# An antibody Fv against a SnoaL-like protein

The target is a SnoaL-like domain-containing protein from a Syntrophomonadaceae bacterium. Its site spans helices, strands and loops, and mixes hydrophobic side chains with charged ones.

Target sequence: MGNEKRENLIIKLAMNFDNDLESKNLEKLPAYFSDDCQIELLGRTLKGREGIGEWLAWLFDNYDELRFVIINVIVKGNILFEEYAFSAVTSDGTKIQSRQAEVIEFDQCNKIRNLRLYFDRIDFAGNLLQHSVSKQEAATIK

Starting antibody Fv: VH: EVQLQQSGAELVKPGASVKLSCTASGFTFEMGSYHWVKQRPEKGLEWIGRISTMPLGTKYDPKFQDKATITADTSSNTAYLQLSSLTSEDTAVYYCAGREFTPFRYWGQGTTLTVSS VL: DIQMTQSPASLSASVGETVTITCRASGNIYYFLAWYQQKQGKSPQLLVYNAKRLKDGVPSRFSGSGSGTQYSLKINSLQPEDFGSYYCQHTLITPFTFGGGTKLEIK

Residues are numbered sequentially along each chain, without an antibody numbering scheme. All structures and effects described here are computed, and none has been confirmed by experiment. Each mutant is made from, and compared with, the reference, meaning the best design up to that point.

## The light chain along the target's G53–D61 helix

Light-chain T94S gives a large predicted gain. The threonine only grazes target D61, whereas the serine hydrogen-bonds to it through both backbone and side chain. Removing the methyl group may let the hydroxyl and backbone settle closer to the aspartate. Light-chain I93 also gains contact with target F60. This mutant becomes the reference.

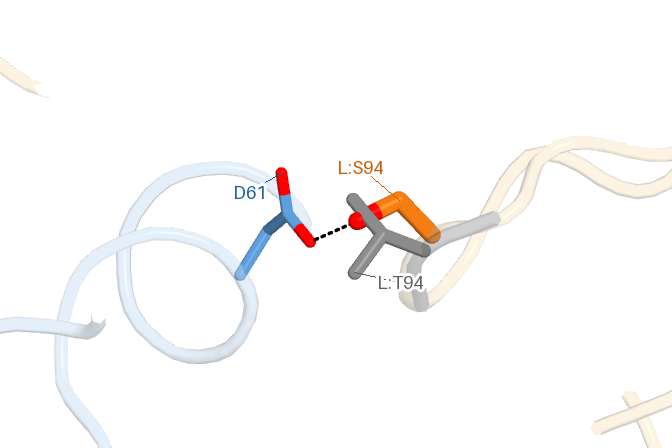
Light-chain T94S beside target D61, with the old side chain in gray, the new one in orange and target residues in blue. The close-ups each come from a single predicted structure, whose polar contacts are dashed; the text follows the consensus of the predictions, so the two can differ.

Light-chain F32L/S94H/F96L is expected to hurt badly. Histidine at 94 still hydrogen-bonds to target D61 but loses the backbone bond, and leucine at 96 gives up the phenylalanine's contact with the same aspartate. Leucine at 32 trades target A57 for E54. The looser hold on D61 is a plausible cause, although the three replacements cannot be separated. The reference stands.

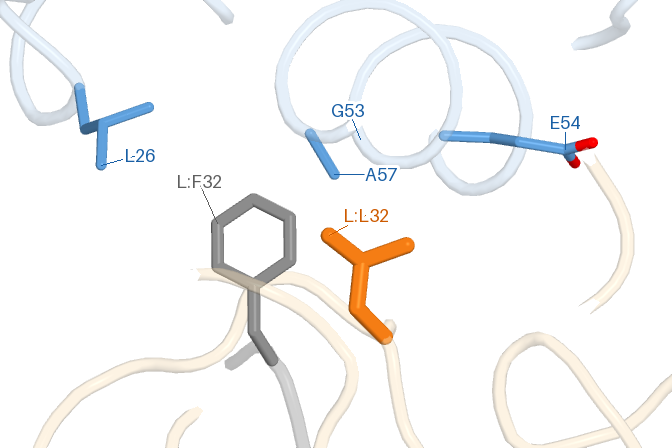
Light-chain F32L with target L26, G53, E54 and A57.

## CDR-H2 and the surface around target N62

Heavy-chain P55L/G57S is predicted to strengthen binding. Leucine at 55 keeps the proline's contacts with target N62 and Y63 and reaches W58 in place of T90. Serine at 57, like the glycine before it, lies only loosely against the target. A longer, flexible hydrocarbon side chain may suit this aromatic surface, but the gain belongs to the pair, and both are carried forward.

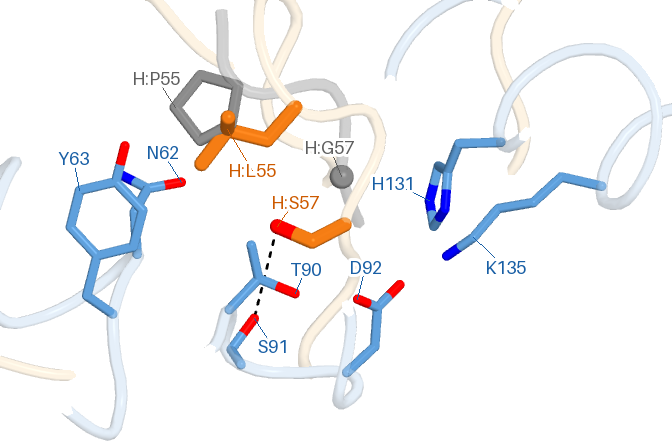
Heavy-chain P55L/G57S near target N62, Y63, T90 and D92.

Heavy-chain S52N with light-chain I93N produces a predicted loss. Asparagine at 52 preserves the serine's hydrogen bond to target N62 and adds contact with W58. Asparagine at 93, however, abandons the isoleucine's hydrophobic contact with target F60, and light-chain L92 loses target L26. Reduced nonpolar contact may contribute, and the pair is set aside.

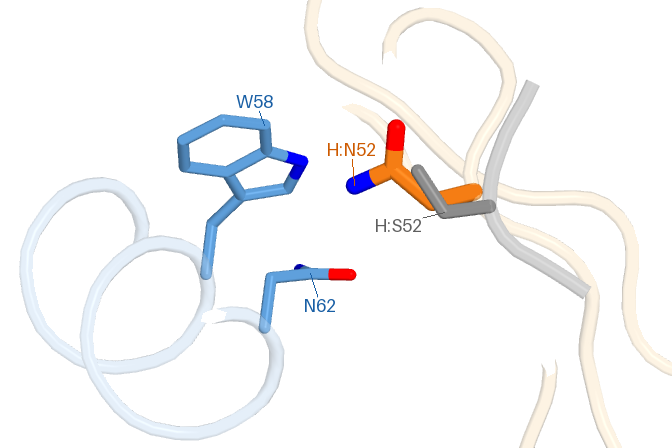
Heavy-chain S52N with target W58 and N62.

## The heavy chain from target R44 to Y63

Heavy-chain F29S/M31F/E100D is predicted to be neutral. Serine at 29 gains a hydrogen bond to target R44, and aspartate at 100 forms a salt bridge with this arginine, which the glutamate only brushes in this comparison. Phenylalanine at 31 covers the same target L41, L42 and W58 as methionine and adds a backbone hydrogen bond to W58. The added bonds bring no net benefit, perhaps because exposed polar groups are already well satisfied by water. The reference is unchanged.

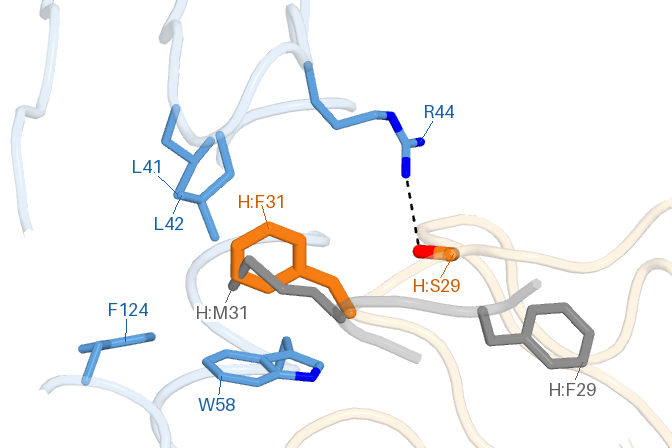
Heavy-chain F29S/M31F near target L41, L42, R44 and W58.

Heavy-chain L55Y/T58H with light-chain F32K is expected to be a much weaker binder. Tyrosine at 55 leaves target W58 but reaches T90, I96 and F124 and hydrogen-bonds to Y63, while histidine at 58 makes a backbone hydrogen bond to target S91. Lysine at 32 loses the ring's contacts with target L26 and A57, and heavy-chain K59 loses its salt bridge to target D61. A charge on a nonpolar patch may cost more than the new contacts repay. None of the three is kept.

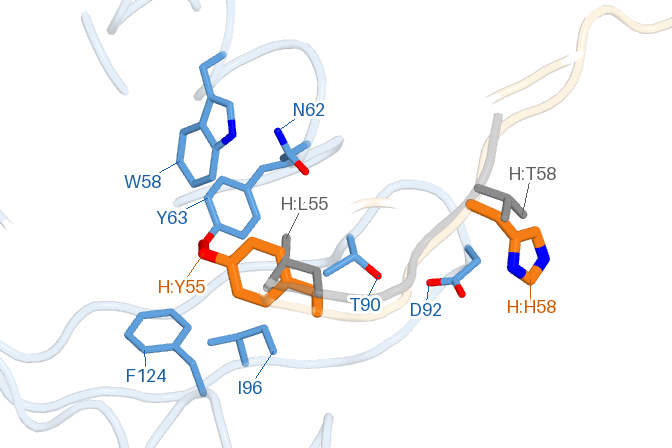
Heavy-chain L55Y/T58H among target W58, N62, Y63, T90, I96 and F124.

## The rim at target L26 and L128

Light-chain Y30E/F32Y leaves predicted binding about the same. Glutamate at 30 loses the tyrosine's contacts with target L26 and E27, understandably for an acid facing a leucine and another acid. Tyrosine at 32 lets go of target L26 but stays against G53 and A57, and hydrogen-bonds to the G53 backbone. The two effects may cancel, and the reference remains.

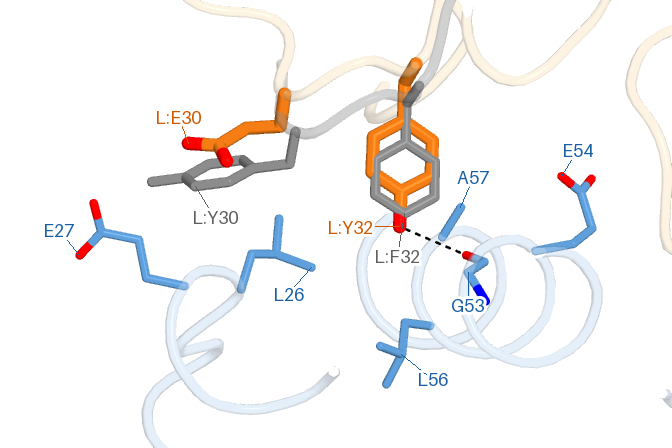
Light-chain Y30E/F32Y with target L26, E27, G53 and A57.

Heavy-chain L56G with light-chain L92F is expected neither to help nor to hurt. Glycine at 56 gives up the leucine's contacts with target L128 and S132 and its backbone hydrogen bond to H131. Phenylalanine at 92 meets target L26 just as leucine does. The heavy-chain contacts at this edge appear dispensable, at least in this pairing, which is not adopted.

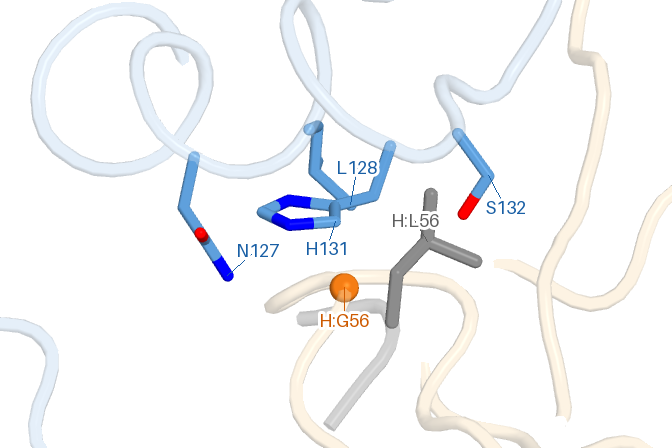
Heavy-chain L56G with target N127, L128, H131 and S132.

For heavy-chain P103A with light-chain Y30D, the prediction is weaker binding. Aspartate at 30 loses target L26 and E27, and alanine at 103 loses the proline's marginal contact with target E54. Since glutamate at 30 loses the same contacts in a neutral mutant, their absence is an incomplete explanation. Either the F32Y in that mutant compensates, or removing the proline here loosens CDR-H3. The reference is retained.

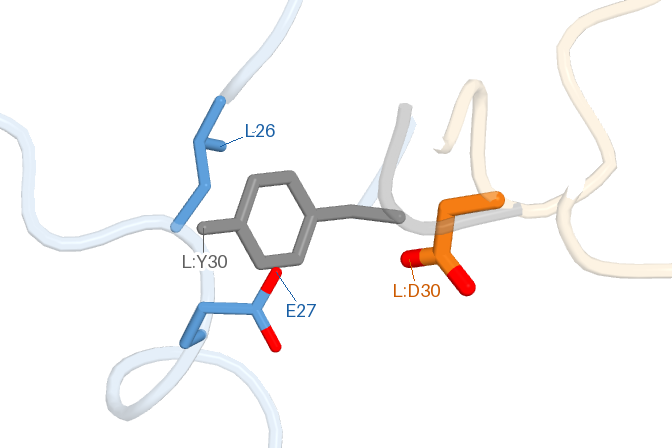
Light-chain Y30D with target L26 and E27.

## CDR-H1 and CDR-H3 around target W58

Heavy-chain M31F/T102G with light-chain F32L is predicted to be beneficial. Phenylalanine at 31 keeps the methionine's contacts with target L41, L42 and W58, extends to R44 and F119, and makes a backbone hydrogen bond to W58. Glycine at 102 remains marginal to target E54, but neighboring heavy-chain F101 gains contact with W58. Leucine at 32 exchanges target L26 and A57 for E54.

M31F has already appeared in a neutral mutant and F32L in a strongly deleterious one, so their value may depend on their companions. One possibility is that glycine frees CDR-H3 to seat both heavy-chain rings around the tryptophan. All three replacements enter the reference.

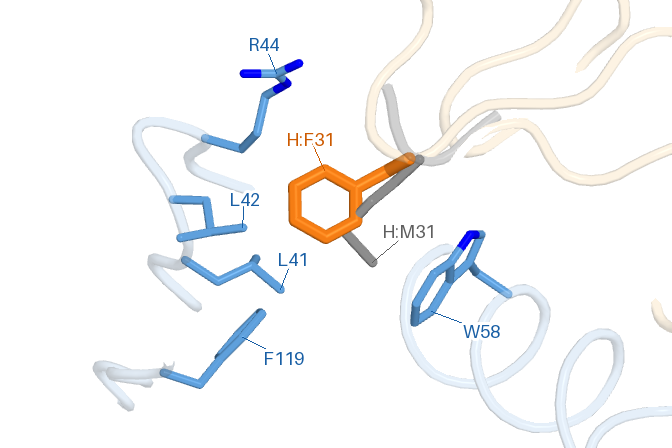
Heavy-chain M31F among target L41, L42, R44, W58 and F119.

Heavy-chain F31T/F101L with light-chain N50Q is expected to hurt. Threonine at 31 retains only target W58 from the ring's broad footprint, and leucine at 101 keeps target L46 and W58 but loses E54 and W55. Glutamine at 50 reproduces the asparagine's contacts with target E50 and E54, although light-chain R53 loses its salt bridge to E50. The smaller heavy-chain side chains probably underfill the hydrophobic patch, and the mutant is dropped.

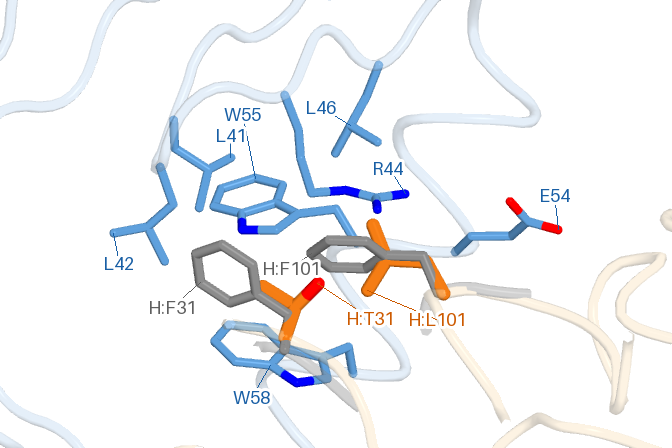
Heavy-chain F31T/F101L near target L41, L42, L46, W55 and W58.

A large predicted loss follows heavy-chain F101Y/G102L with light-chain L92F. Tyrosine at 101 loses target L46, E54, W55 and W58 and rests against R44 instead, while leucine at 102 finds no stable partner. Heavy-chain F31 also loses target L41, R44 and its hydrogen bond to W58. Phenylalanine at 92 adds target L56 and A57 and is tolerated in an earlier mutant, so suspicion falls on CDR-H3, where the hydroxyl or the bulkier neighbor may displace the ring. The reference stays.

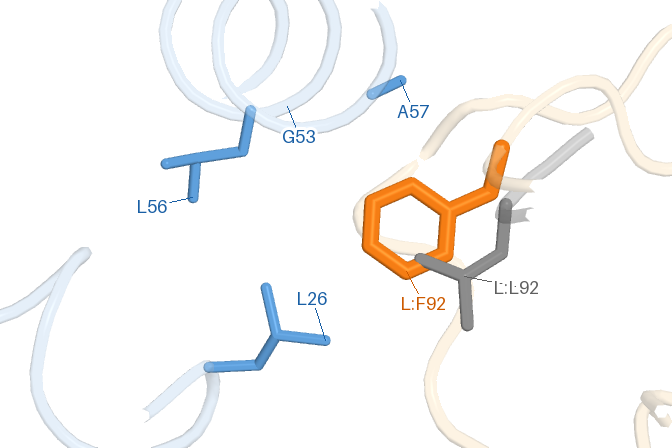
Light-chain L92F with target L26, G53, L56 and A57.

## The helix end at target F60–N62

Heavy-chain S52N with light-chain I93N, now made on the current reference, is predicted to be neutral. Asparagine at 93 again loses target F60. Asparagine at 52 hydrogen-bonds to target N62, which the serine only skims in this background, and heavy-chain M54 gains target W58. These gains may offset the loss, which would explain the milder result than before. The pair is not kept.

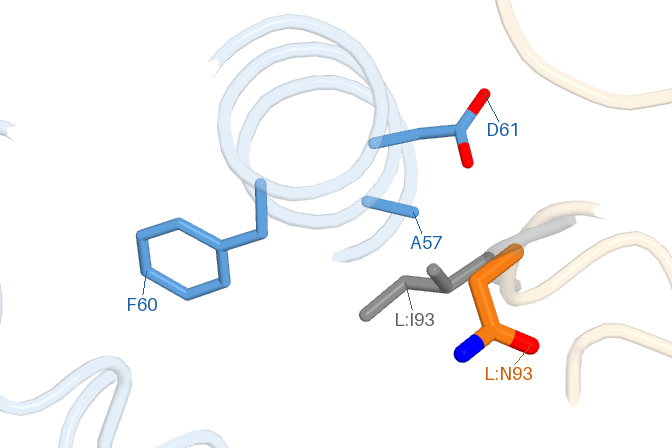
Light-chain I93N with target A57, F60 and D61.

Heavy-chain S52N alone also makes no appreciable predicted difference. The hydrogen bond to target N62 and the heavy-chain M54 contact with target W58 recur, while heavy-chain F31 loses target F119. Since the outcome is similar with or without I93N, neither the N62 bond nor the F60 contact seems decisive here. The reference is unchanged.

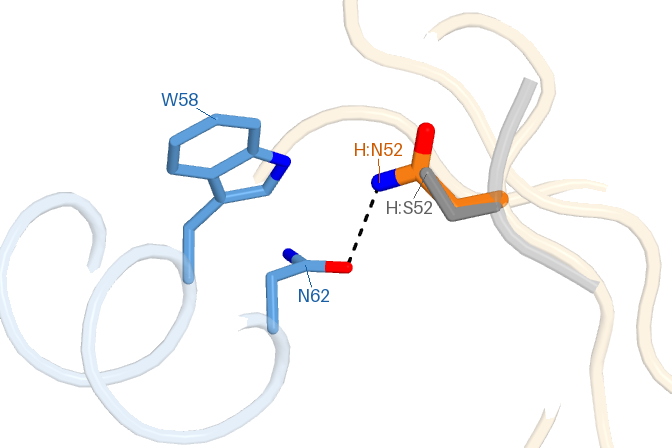
Heavy-chain S52N with target W58 and N62.

## The interface as a whole

The best design carries heavy-chain M31F/P55L/G57S/T102G and light-chain F32L/T94S. It is expected to be a much stronger binder than the starting Fv, and its interface is modelled with confidence.

Its sequence: VH: EVQLQQSGAELVKPGASVKLSCTASGFTFEFGSYHWVKQRPEKGLEWIGRISTMLLSTKYDPKFQDKATITADTSSNTAYLQLSSLTSEDTAVYYCAGREFGPFRYWGQGTTLTVSS VL: DIQMTQSPASLSASVGETVTITCRASGNIYYLLAWYQQKQGKSPQLLVYNAKRLKDGVPSRFSGSGSGTQYSLKINSLQPEDFGSYYCQHTLISPFTFGGGTKLEIK

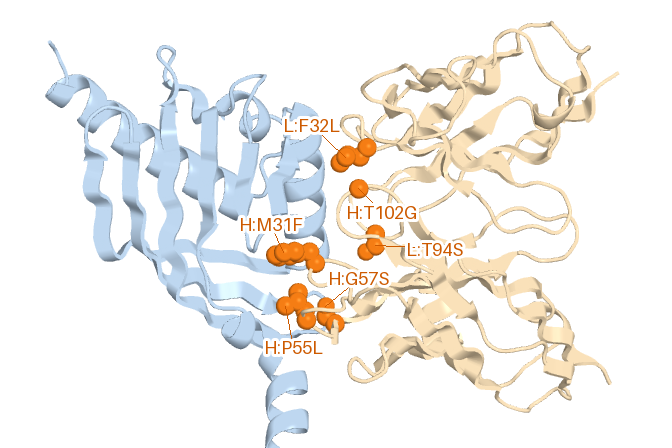
The whole final complex, with the target in pale blue, the binder in pale orange and side chains that differ from the start as orange spheres.

The predictions favor a binder built around target D61 and W58. D61 is best met by a small hydroxyl at light-chain 94, the only gain traced to a single replacement, supported by light-chain F96 and a salt bridge from heavy-chain R50. The hydrophobic patch of target L41, L42, L46, W55 and W58 favors phenylalanines at heavy-chain 31 and 101, with glycine at 102. Leucine suits heavy-chain 55 against target Y63, and light-chain 32 accepts uncharged aliphatic or aromatic side chains. These preferences rest on combined replacements.

The predictions argue against shrinking the two heavy-chain rings, adding a hydroxyl and bulk at heavy-chain 101 and 102, disturbing light-chain 94 and 96 together, and probably placing lysine at light-chain 32. Extra polar bonds to target R44 or N62 bring no evident predicted benefit.